# A minibinder against a Snodgrassella pyrophosphokinase

The starting design was an 80-residue helical minibinder that rested its first two helices, and the loop between them, on 2-amino-4-hydroxy-6-hydroxymethyldihydropteridine pyrophosphokinase from Snodgrassella. All structures and binding verdicts here are computed predictions, with no experiment behind them.

Target sequence: MNTMTAVIALGANLNNPRQQVEAAMAALNQLTGVRVKAISPLYKTKPVGLTEQPDFVNAVVLVHTTLSALELLRALLKLEEQLGRVRDVPNGPRVIDLDLIDYHHQIFNDTDLVLPHPRAHERAFVMTPLAAIAPYYVIGTHGSASTLAAKLLKAQPDAVTIIADGQD

Starting binder: SAAERLRAHKKMFQNLLEGSELLFKSDDDDEVPVFLELVQKHYRAFMREPNPDPALAAQFRRLIRATEREVALAERRAAQ

In silico complex, binder last:
Amino acid sequence: MNTMTAVIALGANLNNPRQQVEAAMAALNQLTGVRVKAISPLYKTKPVGLTEQPDFVNAVVLVHTTLSALELLRALLKLEEQLGRVRDVPNGPRVIDLDLIDYHHQIFNDTDLVLPHPRAHERAFVMTPLAAIAPYYVIGTHGSASTLAAKLLKAQPDAVTIIADGQD
Amino acid sequence: SAAERLRAHKKMFQNLLEGSELLFKSDDDDEVPVFLELVQKHYRAFMREPNPDPALAAQFRRLIRATEREVALAERRAAQ
């Protein structure tokens, strides 16, 4: 099999986060050896913890790739750097987070790579968007995206809010 | 324990069964062969147990056959 399916989570909360997430999706599809197959709706989520950070915009994409899991991870890290940091702040926070969630249902437990992402099944801002485009997608031994998203939203019904398709 | 491992295999089978029902209703034909690989992987892991429960083995085999039928349907659609 020459093409692998991978799950990538995107998040931004600075510098017009909707635009940052959308730009990152477009940039992912331009990577050599990566084709975006499905794009979730965008979701608004509250930051975790005691911080006064702005709300996040989160999404998940399903990609087909000819890259290995480690090559894909490295491409995501490079893309994060290319998309930049907050302007005029040296070493400032990145404008986009790109997380590799799963790679073709393969288990990696290496120093440089742990897949499935060890906390993805606990995160509504990952499971809810994933369930929207791939409800059947089984994460490790934890369950389908559909079941995991439902469980997380039952526990915290306002964990995520869908952002309407550009409508005000 | 063997009982705990059996319970884990049964839980995993239920996850796969649920995923299959959702997948077979979807438009994602490209993902059906990937799902077949996943079910087969877990079936092989279960069958490596010292005394694999025959009822669960039969359930895995039925899911594999159902998924193989969906692969064939997806291949026919791609050929049209």

On helix 1, binder M12, N15 and E18 lay along the target stretch from T141 to T147, while L22 and L23 met target Y136. Binder D28 in the loop and E31 on helix 2 reached the same tyrosine. Elsewhere on helix 2, D30 sat against target H64, and V34, E37, L38 and K41 faced target H104 and H105.

Every edit was made in the binder, and each variant was compared with the working design, meaning the best one up to that point.

## The contacts on helices 1 and 2

In the computed comparison, L23W was predicted to weaken binding greatly. The helix 1 leucine had rested against target Y136, and with tryptophan there the binder could not be placed with confidence. The double ring may have been too bulky for that spot.

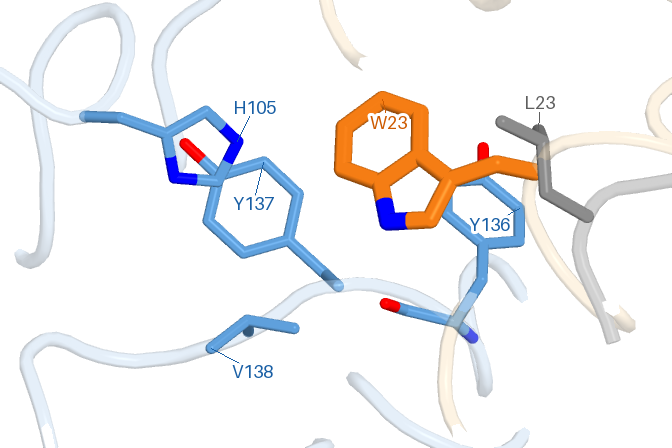
L23W laid onto the earlier design's pose, with the old side chain in gray, the new one in orange, and target H105, Y136, Y137 and V138 in blue. Here and below, any dashes link polar atoms that lie close in one sampled model; the text counts only contacts that most of the models share.

The predicted binding verdict on E37Y was steady. On helix 2, the glutamate had touched target M1 and hydrogen-bonded to target H104. Tyrosine simply leaned on H104, while binder L38 picked up target V138. The gains and losses may have cancelled, and the working design kept E37.

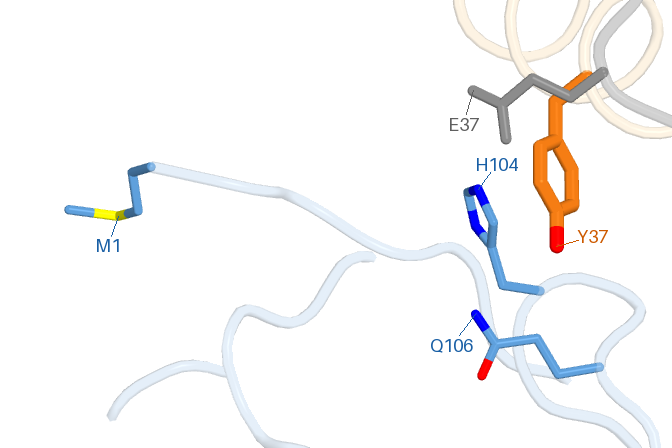
E37Y with target M1, H104 and Q106.

The short version for D30L: much worse binding expected. The aspartate had sat against target H64, and the leucine variant had no reliable docked arrangement. This part of helix 2 seemed to need a polar side chain.

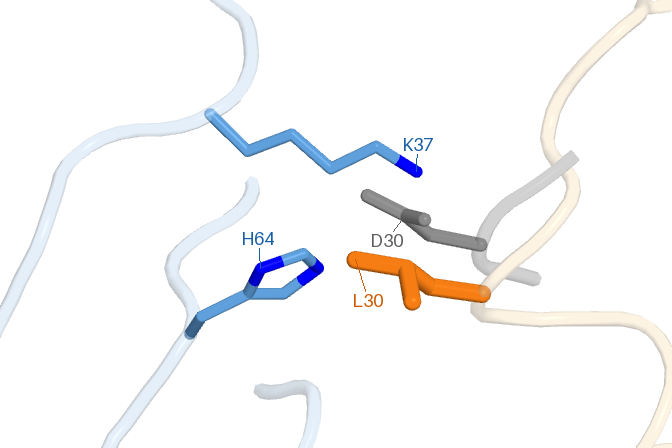
D30L beside target K37 and H64.

The N15H variant was a keeper, predicted to bind better, and it became the working design. On helix 1, asparagine had hydrogen-bonded to the backbone of target T141 and touched G143. Histidine did both and also reached target H142. Its ring probably covered more of the loop while still offering a hydrogen-bonding nitrogen.

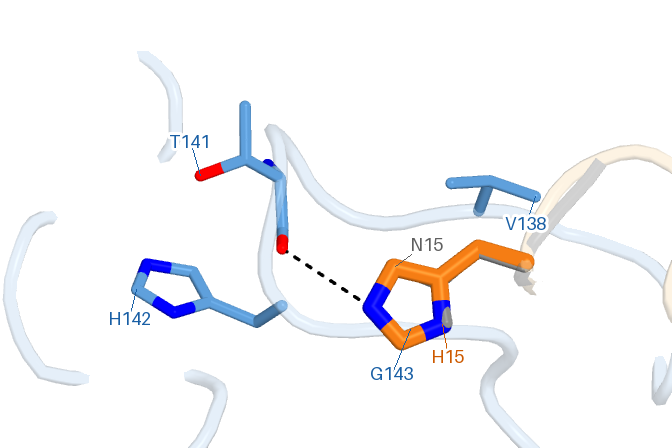
N15H with target V138, T141, H142 and G143.

E18K rendered the binder weaker in the prediction. Glutamate had formed hydrogen bonds with target S144 and T147, which lysine only grazed. A carboxylate readily accepts hydrogen bonds from such residues and a charged amine cannot, which may explain the loss.

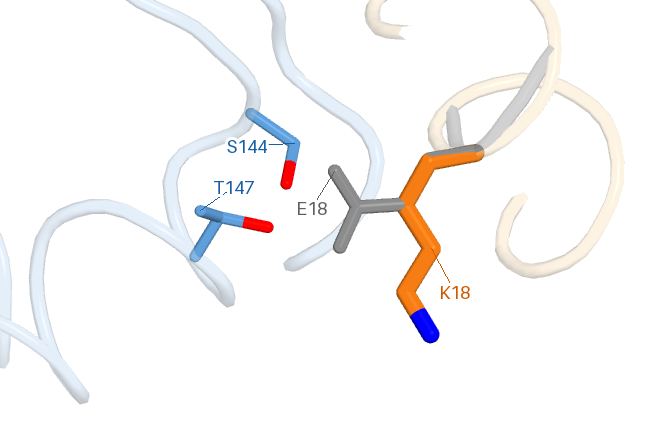
E18K near target S144 and T147.

L22S was predicted to weaken binding sharply. Leucine had spanned target P135 and Y136 from helix 1, whereas serine reached only the tyrosine. A small polar group was presumably a poor substitute for hydrocarbon against those two rings.

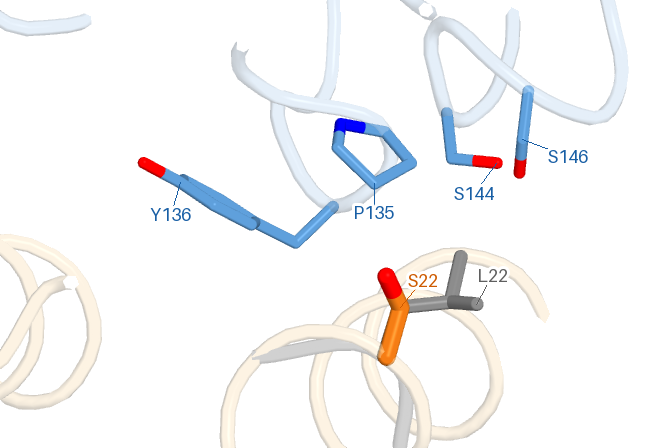
L22S with target P135, Y136, S144 and S146.

## Helix 2 and its surroundings

For E31M, the computed verdict was improved binding, and the edit joined N15H in the working design. Glutamate had hydrogen-bonded to target T5 and H64 while lying against T5, L62 and Y136. Methionine gave up the hydrogen bonds, kept the packing and added target Y137. Binder D30 also switched from touching H64 to hydrogen-bonding with it. A flexible, uncharged chain likely suited these largely hydrophobic neighbours better than a carboxylate did.

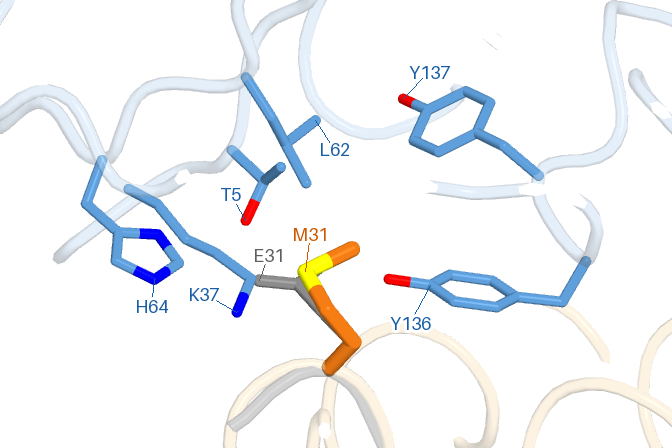
E31M among target T5, K37, L62, H64, Y136 and Y137.

In short, S20A came with no real predicted change in binding. Neither serine nor alanine made a lasting target contact from this helix 1 position, so the hydroxyl apparently mattered little. Serine stayed.

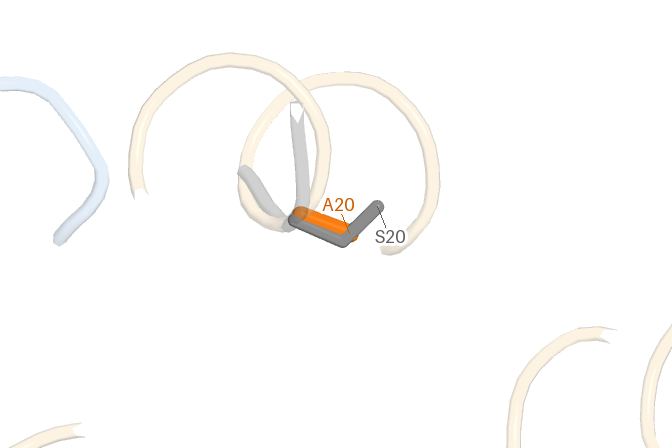
S20A, with no target residue close enough to draw.

The E37Y variant, now built on the design carrying H15 and M31, was dropped for weaker predicted binding. Tyrosine traded the hydrogen bond to target H104 for packing against H104 and H105. Binder D30 also lost its hydrogen bond to target H64, and binder M31 lost touch with target L62. Those knock-on losses may be why an edit that had been neutral carried a cost in this background.

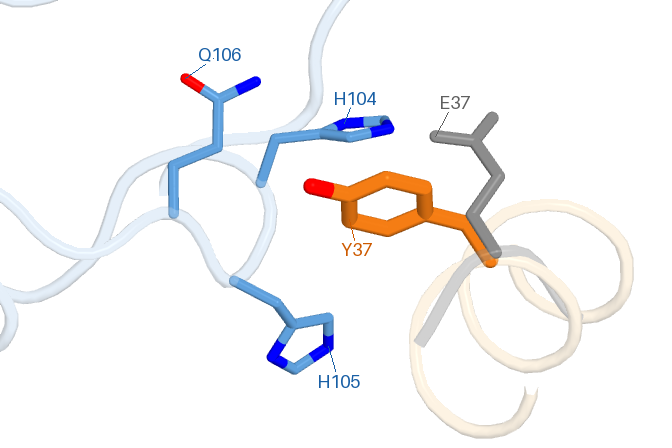
E37Y with target H104, H105 and Q106.

D30E left the binder with lower predicted affinity. In the working design, the aspartate lay against target K37, formed a salt bridge with it and hydrogen-bonded to target H64. Glutamate retained only the H64 bond. Since the charge was the same, the extra methylene probably put the carboxylate out of position for the lysine.

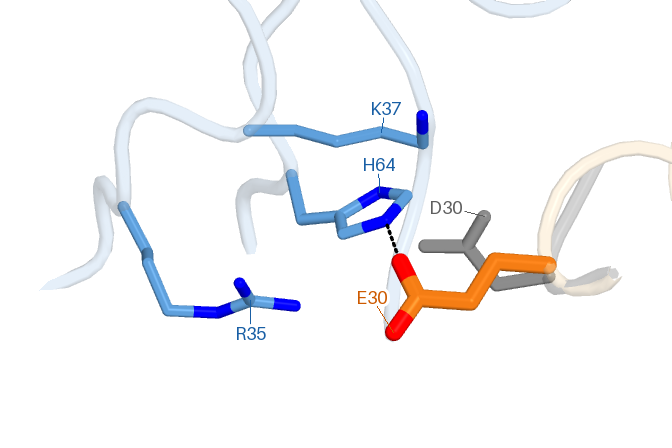
D30E with target R35, K37 and H64.

The calculations had M31W weakening binding by a wide margin. Methionine had fitted among target T5, L62, Y136 and Y137, but no dependable pose emerged for the tryptophan variant. A broad, rigid ring likely could not follow the path of the slender chain.

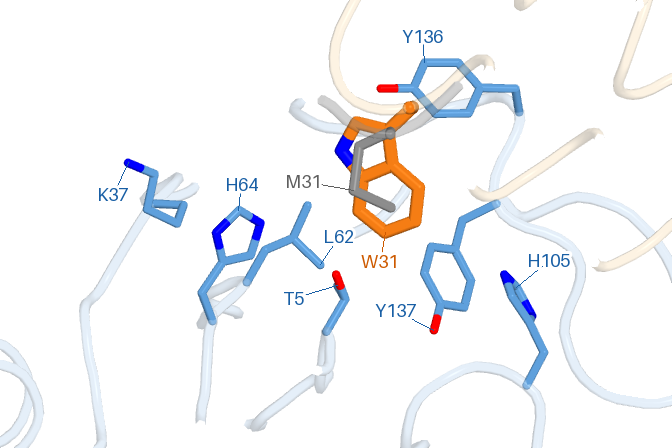
M31W among target T5, L62, H64, Y136 and Y137.

## Around target Y136 and farther out

The modelled verdict on G19A was improved binding, so alanine entered the working design. Glycine on helix 1 had hardly reached target Y136, while the new methyl group packed against it. It plausibly filled a small gap, and alanine's greater preference for helices may have helped too.

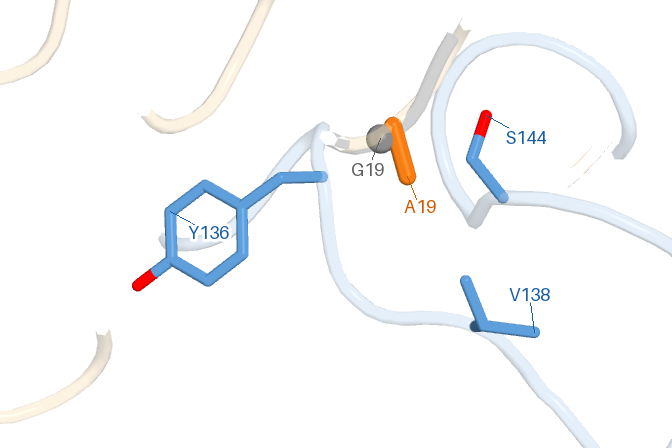
G19A with target Y136, V138 and S144.

The short answer for E75R: binding was expected to stay about the same. This helix 3 position had no persistent target contact with either side chain, which fits the indifference to a charge reversal. The edit was not carried forward.

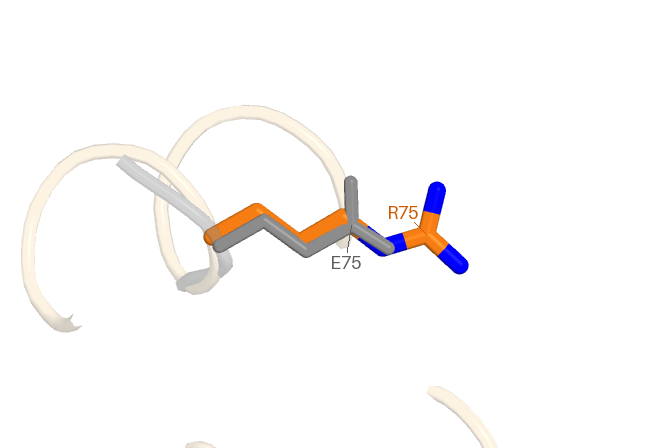
E75R, with no target residue near enough to show.

The A19Y variant was one to drop, with far worse predicted binding. Alanine had been tucked against target Y136, and tyrosine left the binder without a convincing placement. Space that accepted a methyl group was probably much too tight for an aromatic ring.

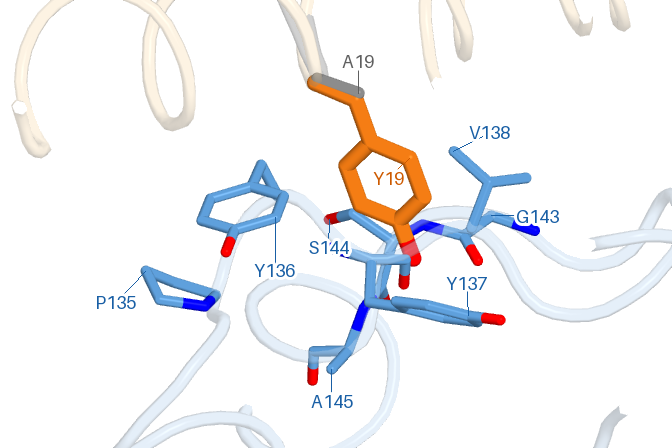
A19Y laid onto the earlier design's pose, with target residues including P135, Y136, V138 and S144.

L23Y made the binder far less potent at binding, as modelled. Like leucine, tyrosine contacted target Y136, and binder S26 now did as well, but binder A19 lost its hold on that residue. The larger side chain may have shifted how helix 1 sat, although the contacts alone do not account for so large a drop.

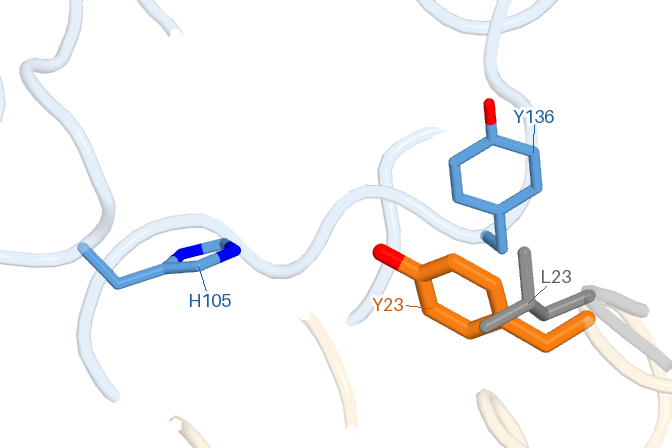
L23Y beside target H105 and Y136.

D30V was predicted to weaken binding. Valine only brushed target H64, giving up aspartate's hydrogen bond there along with the packing and salt bridge at target K37. Taken with the leucine and glutamate variants, this suggested that the position needed both a negative charge and a short reach.

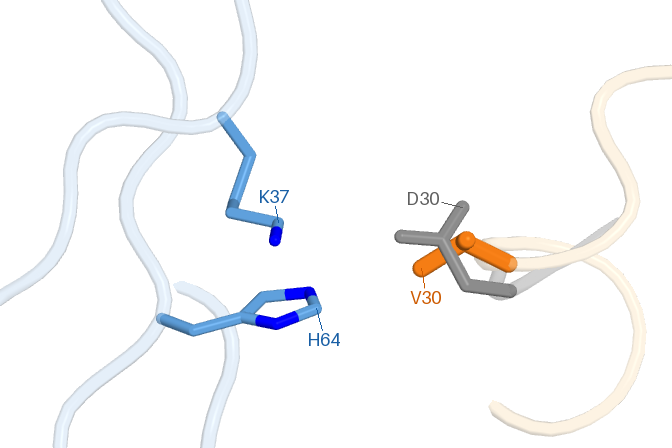
D30V beside target K37 and H64.

The predicted verdict for M31R was much worse binding. In the current working design, methionine touched target T5, K37, Y136 and Y137, and with arginine no trustworthy complex emerged. Putting a long, positive side chain among aromatic rings and next to a lysine was probably costly.

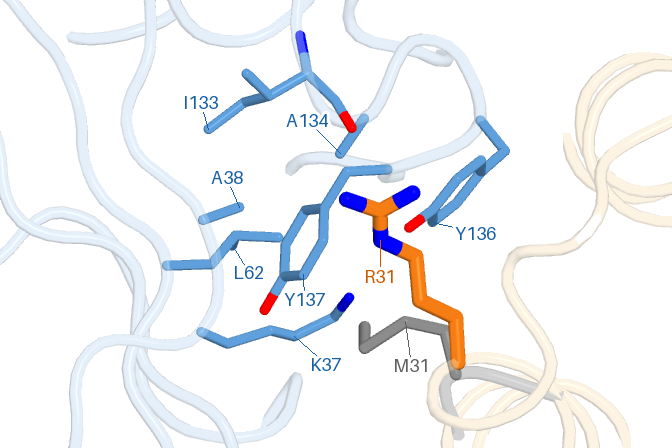
M31R laid onto the earlier design's pose, with target residues including K37, L62, Y136 and Y137.

The upshot for L23G: far weaker binding expected. Glycine scarcely met target Y136, where leucine had packed, and neighbouring binder L22 lost that contact as well. Removing the side chain likely left a gap and may have loosened the helix. With tryptophan and tyrosine also faring badly, leucine appeared to be a close match in size and shape.

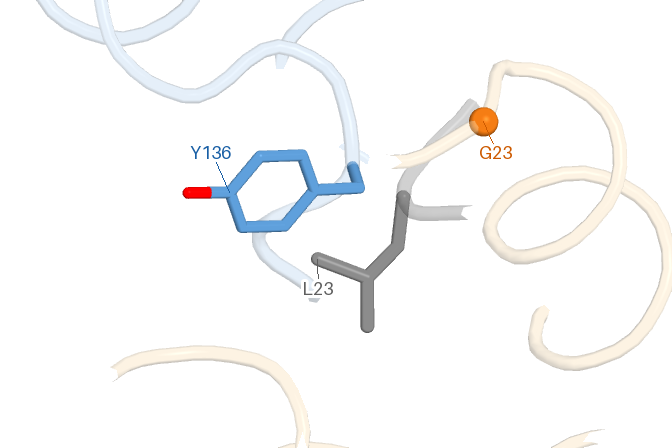
L23G with target Y136.

## The interface as a whole

The best design overall carried N15H/G19A/E31M. It was predicted to bind far better than the start, and its interface was modelled with confidence.

Final binder: SAAERLRAHKKMFQHLLEASELLFKSDDDDMVPVFLELVQKHYRAFMREPNPDPALAAQFRRLIRATEREVALAERRAAQ

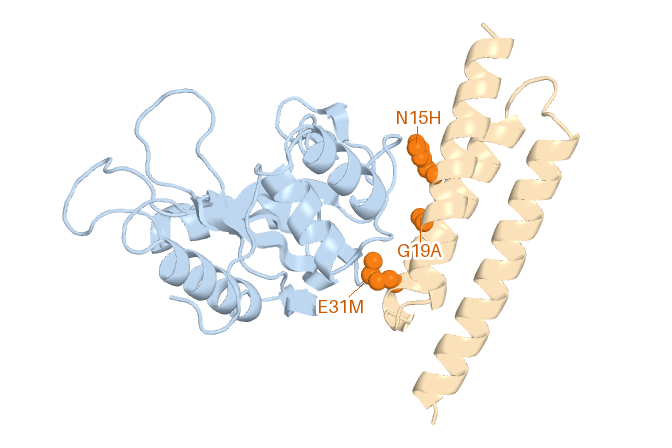
The whole final complex, with the target in pale blue, the binder in pale orange and the side chains changed by N15H/G19A/E31M as orange spheres.

The predictions favored a binder that surrounded target Y136 with closely sized nonpolar side chains: alanine at 19, leucines at 22 and 23, and flexible methionine at 31. Binder D28 added a hydrogen bond to that tyrosine and a salt bridge to target K37, though it was never varied. Nor were binder M12, V34, L38 and K41, which supplied contacts with the target's loops.

Around this centre, the predictions preferred specific polar partners. These were a short acid at binder position 30 for target K37 and H64, glutamate at 37 for target H104, and histidine at 15 against target H142 and G143. Glutamate also did better than lysine at 18, although neither its hydrogen bonds nor the one from binder H15 showed as steady contacts in the final model.

Edits at binder positions 20 and 75, which made no steady target contact, brought little change. What the predictions argued against was aromatic bulk at 19, 23 or 31, stripping back either leucine, a positive charge at 18 or 31, and a longer or nonpolar replacement for the aspartate at 30.